Q: The target is long-chain fatty acid-CoA ligase from Hypocreales.

Target sequence: MALTRDGWFKSGDLGEFDDNGHLRAIDRVKNLVKTQGGEYIALEKLESVYRGTQTIIDVMEHADSQHSRPIAVIMPNETVLVEKIKGLGVDEHSMHYDPKVRSLILKDLQGTGKRSGLAGMEIVSGVVITDEEWTPPSGLVTATHKLNRKIIREKFKKEIDECLKNSP

Starting minibinder: SEREELQRYIDALREILDNGEELPAEEFDRLVDIIQAMEEAGDDFEDELQELAELLLRAIEQRRRRRQQ

Predicted structure:
Amino acid sequence: MALTRDGWFKSGDLGEFDDNGHLRAIDRVKNLVKTQGGEYIALEKLESVYRGTQTIIDVMEHADSQHSRPIAVIMPNETVLVEKIKGLGVDEHSMHYDPKVRSLILKDLQGTGKRSGLAGMEIVSGVVITDEEWTPPSGLVTATHKLNRKIIREKFKKEIDECLKNSP
Amino acid sequence: SEREELQRYIDALREILDNGEELPAEEFDRLVDIIQAMEEAGDDFEDELQELAELLLRAIEQRRRRRQQ
């Protein structure tokens, strides 16, 4: 019946990876969001790609019908960032709020997306740096490390809204 | 049966895409709605859901290529 059934099923978790190491189709279409141009993007596909970025630990993608490109809400990789900001005049104790750090992480995310073959409309236009660890006690992720999107959006709403003002 | 109707829908979508035809915007939105509803309903149609998701990804890619030209 289904020609795509071979090798896709994996016990113990919902729709993880196929036999080729790629996300299954159903996992790539979770959390589809329609953008300004009427195009759909799959937030979980983007998160899987962007999570490979060296300057971050974790990411939640945000998109909506009022903007043509997504933005990323991220947990920064402070160890990597401290090394990359040497010589930039950035105080490491306030680096989460420094525009130079925001720009550095954004460029890193965009590079990851492009190298991974994401379409232009899937390349993030902005980044929100969070200054918290994303752990189950924080409420930002579940015990199985799935994102609590509603909680993240509510907690960082002001930062998300500000980022979106400067996005296309 | 419900499974038979779903398979006919899948086959029709596949034929449209195999012929290089673009899904109309209304049909595109309907496919998204169907997939989301099936995800909420549980695992009764896992194979069919995977096929629909693959067809949706094909439709997304086809639509992007047209808009980028």

A: All structures and binding effects discussed here are predicted by computation, not measured in a laboratory.

Q: With the starting binder as the template, what does L56Y do?

A: It ranks far lower. The binder's L56, in helix 3, rests against the target's V29 and L32. With tyrosine, the model cannot place the binder reliably, perhaps because the larger, polar-tipped ring fits this hydrophobic spot poorly.

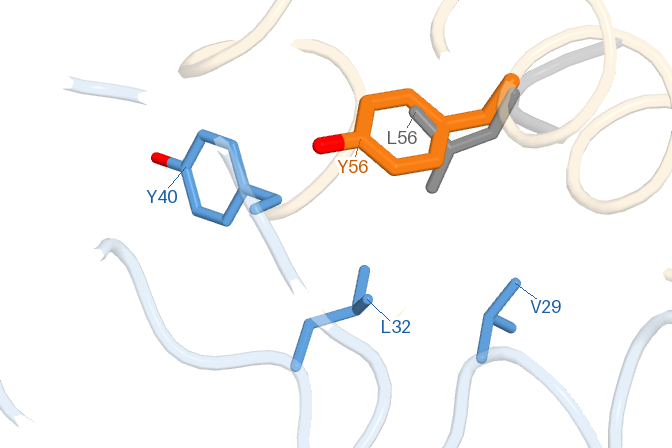
L56Y overlaid on the template's pose, with the old side chain in gray, the new one in orange, and target V29, L32 and Y40 in blue. Here and below, any dashes link polar atoms that lie close in one sampled model; the description keeps to bonds found in a majority of the models.

Q: What about E39K+R64M?

A: Predicted affinity is about unchanged, so the template stays. Binder position 39, in helix 2, touches target I26 with either charge. In helix 3, R64 has a salt bridge to target E122 and a hydrogen bond to the target's Y40 backbone, but lies near its positive K45. Methionine trades all this for packing against target A119, M121 and E122 in a shifted pose, so gains and losses may cancel.

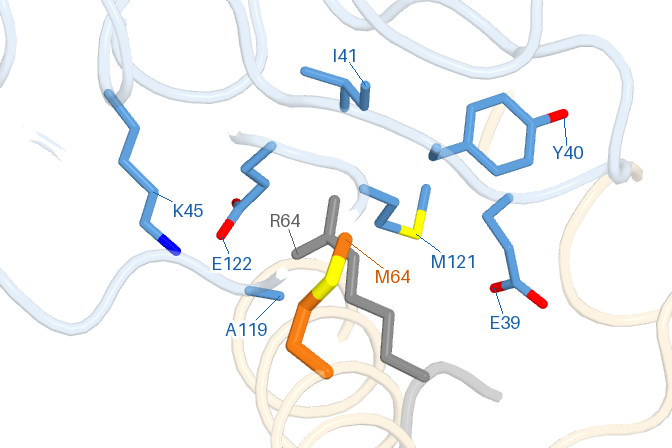
R64M, with target K45, A119, M121 and E122.

Q: And Q50E+I60F?

A: This variant ranks higher and becomes the template. In helix 3, Q50 lies against target I26, whereas E50 meets target R24 and A25 and hydrogen-bonds to the backbone of A25 and I26. F60 keeps isoleucine's contact with target L32, and its larger ring also reaches Y40. The binder moves, and its R64 loses the backbone hydrogen bond. Either mutation could account for the gain.

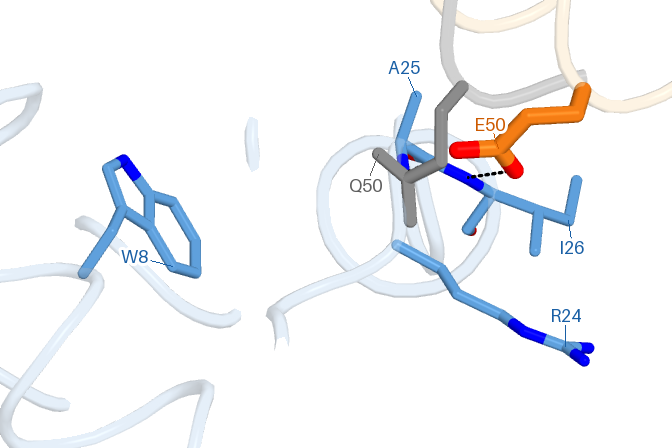
Q50E, with target R24, A25 and I26.

Q: How does A53E+L56N fare?

A: It is strongly disfavored by the calculation. The binder's A53 sits against target A25, I26 and V29, one helical turn from where L56 covers target V29 and L32. No reliable pose emerges, plausibly because charged and polar groups are costly to bury on this hydrophobic patch.

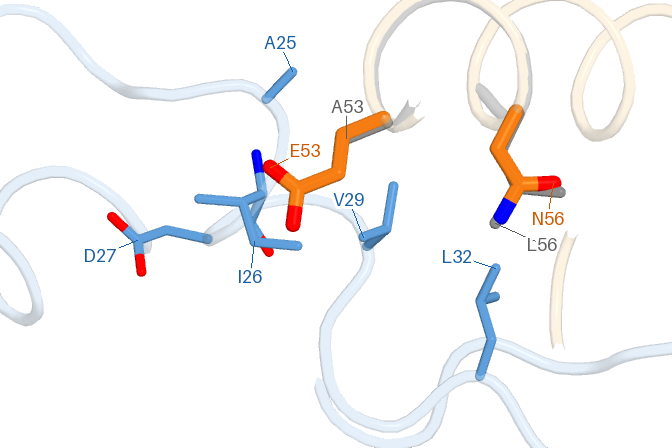
A53E+L56N overlaid on the template's pose, with target A25, I26, V29 and L32.

Q: What happens with V32H?

A: Predicted affinity rises, and H32 joins the template. In helix 2, the binder's valine only leans on target Y40. Histidine keeps that contact and, as the pose adjusts, hydrogen-bonds to the backbone of target L32. That bond, impossible for a valine side chain, is a likely source of the gain.

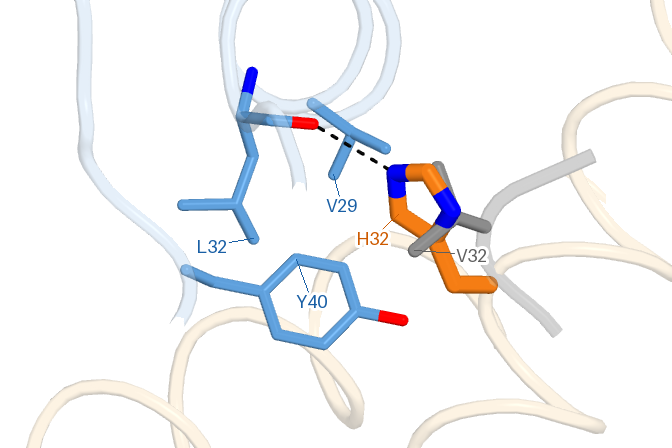
V32H, with target V29, L32 and Y40.

Q: What does E39A do?

A: The ranking hardly moves, and the template keeps glutamate. The binder's E39 now touches target I26 and forms a salt bridge with K30. Alanine retains only the I26 contact, suggesting that the bridge adds little here.

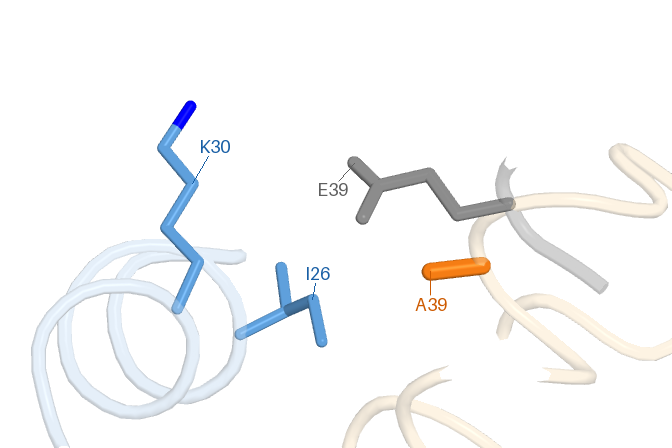
E39A, with target I26 and K30.

Q: How about R63Y+R65K?

A: The pair is expected to hurt. In helix 3, R63 forms a salt bridge with the target's E39, while tyrosine finds no lasting partner and the pose shifts. Binder position 65 has no stable target contact with either residue, so the lost bridge is the likelier cause, though it is not isolated.

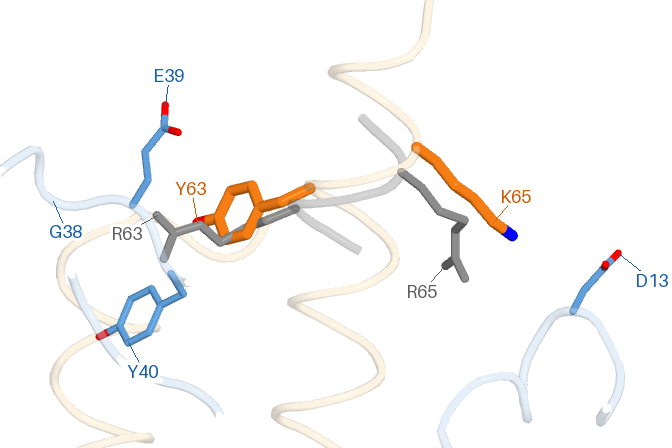
R63Y+R65K, with target G38, E39 and Y40.

Q: And F28H+L49E?

A: This variant is less likely to bind, by the model. Despite a changed pose, binder position 28 in helix 2 still meets target Y40, and position 49 in helix 3 still meets target I26. The contacts alone don't explain the drop, though more polar side chains may suit those surfaces less well.

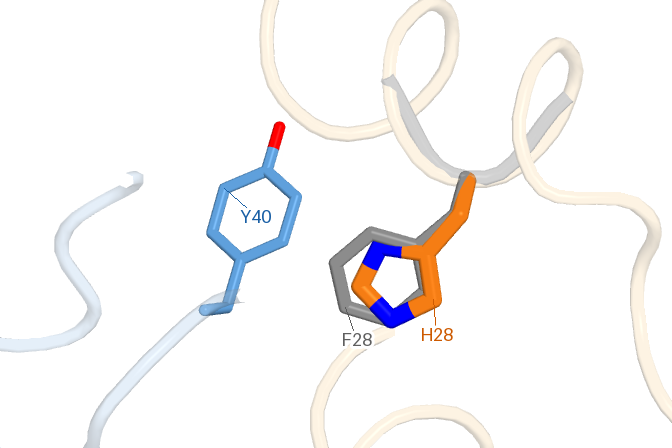
F28H beside target Y40, with the template overlaid on the new pose.

Q: What comes of E50N?

A: It ranks about level, so E50 stays. Glutamate here has a salt bridge to target R24 as well as its backbone hydrogen bonds to A25 and I26. Asparagine only grazes the latter two in a shifted pose. Those bonds may be worth less than they appear.

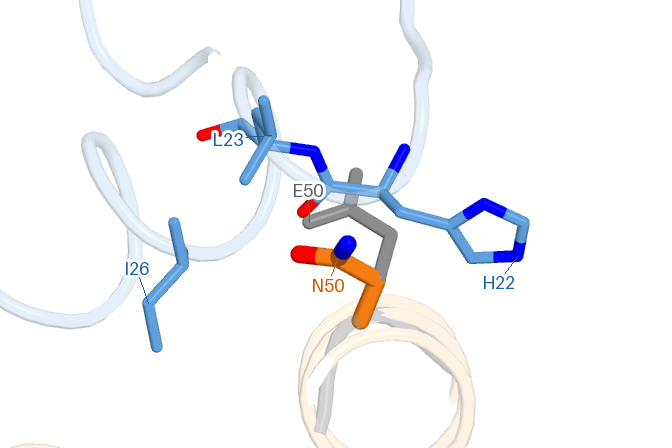
E50N near target H22, L23 and I26, with the template overlaid on the new pose.

Q: What about D29Y+L57F?

A: Predicted affinity falls sharply. In helix 2, D29 makes a salt bridge with target K34 and a hydrogen bond with Y40. Tyrosine replaces these with packing and bonds to the target's G38 backbone. In helix 3, F57 leaves target A25 for L32 while keeping R28 and V29. The repositioned binder also gains a hydrogen bond from H32 to target Y40 and packing between R67 and target E39, but the new contacts apparently cannot offset the losses.

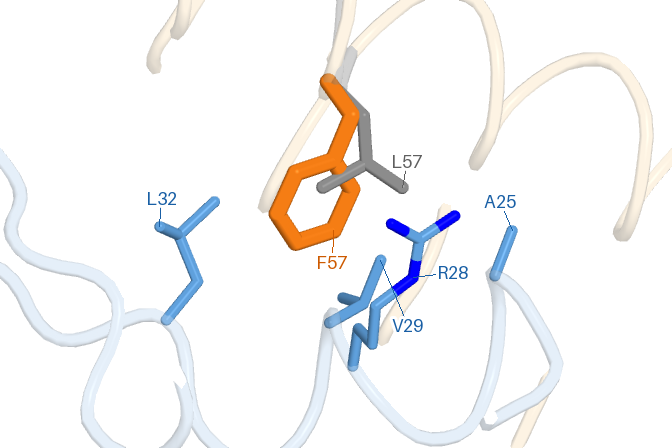
L57F near target A25, R28, V29 and L32, with the template overlaid on the new pose.

Q: How does F28I+D29E compare with the template?

A: It ranks much lower. The pose changes, and I28 lacks phenylalanine's hold on target Y40. E29 preserves the salt bridge to target K34 but loses the hydrogen bond to Y40. Keeping the charge is not enough in this pair, which suggests that engaging Y40 matters.

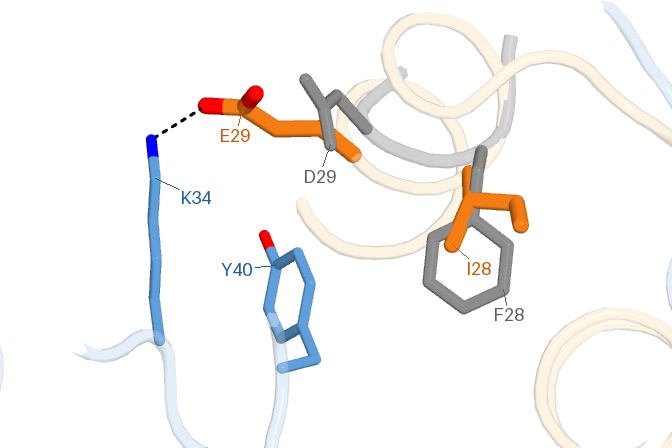
F28I+D29E near target K34 and Y40, with the template overlaid on the new pose.

Q: And D29P+R67K?

A: The calculation disfavors it. Proline gives up the bonds to target K34 and Y40, and may also strain helix 2. Near the end of helix 3, K67 maintains arginine's salt bridge to target E39 and packs against it in the altered pose, so D29P is the more probable cause.

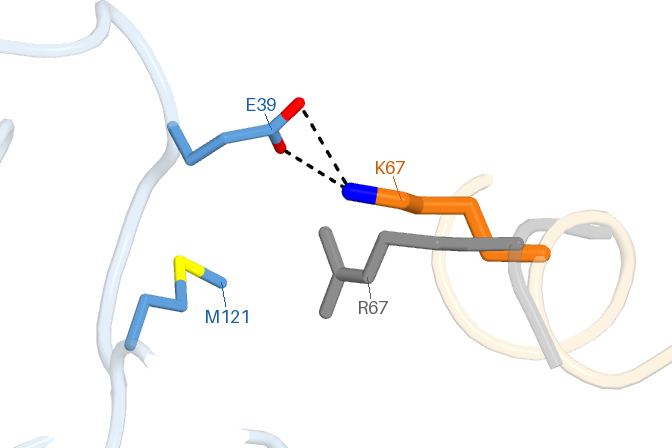
R67K, with target E39 and M121.

Q: What does L57F do alone?

A: It ranks lower. The ring still touches target R28 and V29, but the binder shifts, and its positions 57 and 54 both lose target A25. Leucine seems to fit this space better. The drop is smaller than with D29Y+L57F, implying that D29Y adds its own penalty there.

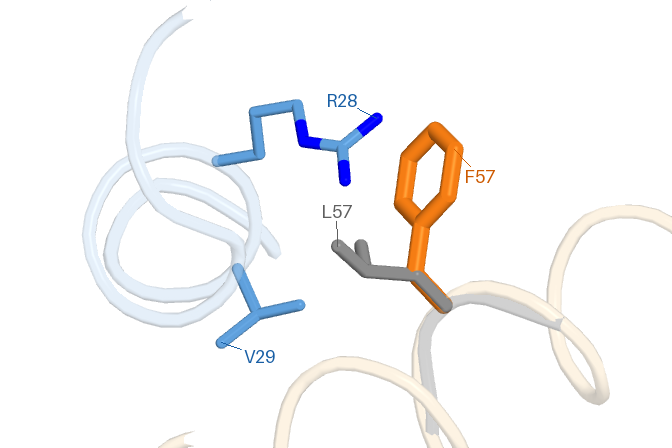
L57F near target R28 and V29, with the template overlaid on the new pose.

Q: What happens with E39D+R64E?

A: This variant is favored by the calculation and becomes the template. The binder's D39 keeps the contact with target I26 and the bridge to K30 as the pose adjusts. Where R64 puts a positive charge beside target K45, E64 forms a salt bridge, although it lies near the target's negative E122. The charge reversal is a plausible explanation, but the shorter D39 could also contribute.

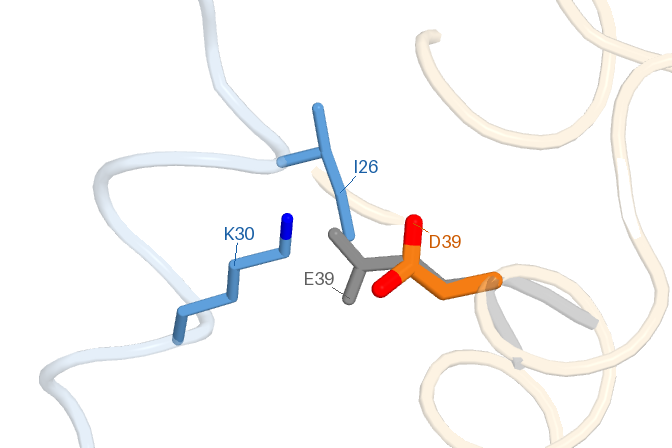
E39D near target I26 and K30, with the previous template overlaid on the new pose.

Q: How about H32V+E50Q?

A: Restoring these starting residues is expected to hurt. V32 still touches target Y40 but loses the bond to the target's L32 backbone. Q50 bonds to the backbone of target H22 and L23 instead of A25 and I26. The binder's I35 and F60 pick up target V29 and I41 respectively, while its D39 leaves target I26. The result agrees with the earlier gain from H32, without separating the two mutations.

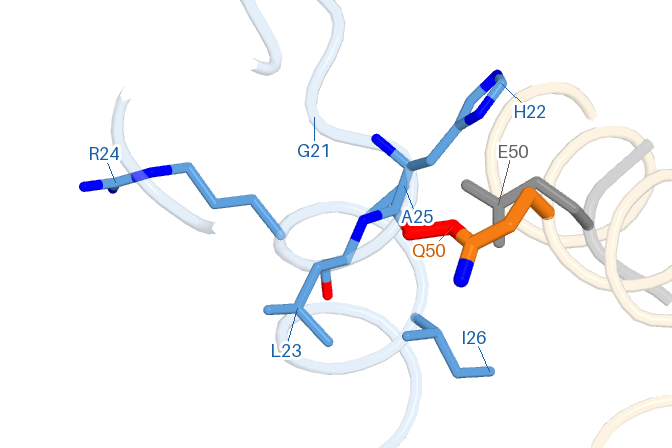
E50Q, with target H22, L23, A25 and I26.

Q: And E50H+A53G?

A: Predicted affinity falls. H50 rests on target H22 without glutamate's backbone bonds, G53 loses target A25 and I26 and merely brushes V29, and the binder's D39 leaves target I26. Since E50N is tolerated, losing alanine's methyl group and helix stability may matter more, though histidine could also fit poorly.

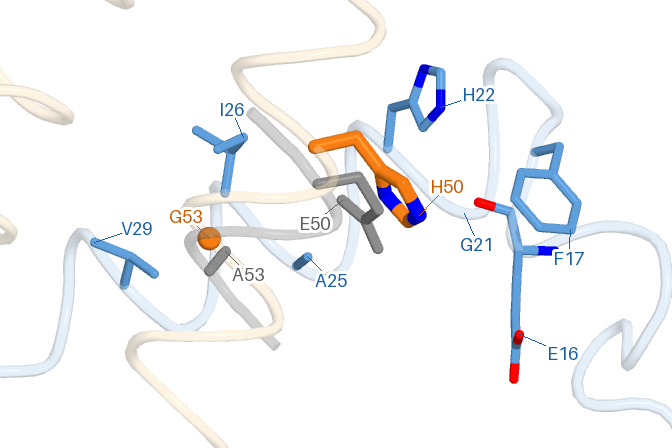
E50H+A53G, with target H22, A25, I26 and V29.

Q: Which design ranks highest overall?

A: The one carrying V32H+E39D+Q50E+I60F+R64E, which ranks far above the start and has a confidently predicted interface.

Its sequence: SEREELQRYIDALREILDNGEELPAEEFDRLHDIIQAMDEAGDDFEDELEELAELLLRAFEQRERRRQQ

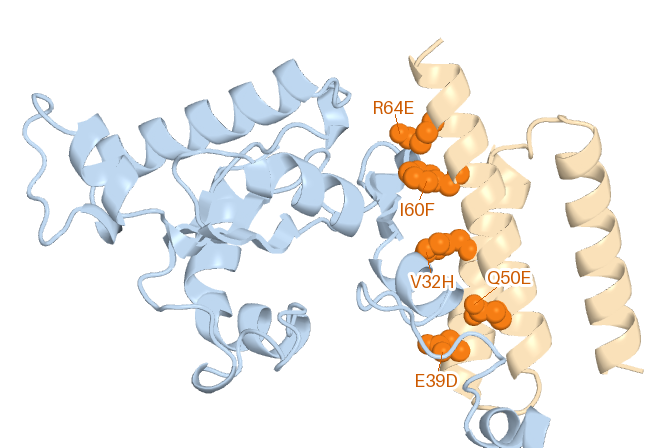
The final complex, with the target in pale blue, the binder in pale orange, and side chains that differ from the start as orange spheres.

Q: What does this target want from a binder?

A: The predictions favor a nonpolar face on helix 3, with binder L49, a small A53, L56 and L57 covering target A25, I26, V29 and L32, and an aromatic F60 reaching target Y40 and A42. In helix 2, they favor surrounding target Y40 with an aromatic F28, a short acidic D29 that also pairs with target K34, and H32, which bonds to the target's backbone.

Around this core, binder D39, E61 and E64 pair with target K30, R28 and K45 respectively, and R63 appears worth keeping. Binder position 39 tolerates several side chains, and position 50 accepts glutamate or asparagine. The predictions disfavor tyrosine at 56 and phenylalanine at 57, along with variants that make the nonpolar face polar, put glycine at 53, or replace D29.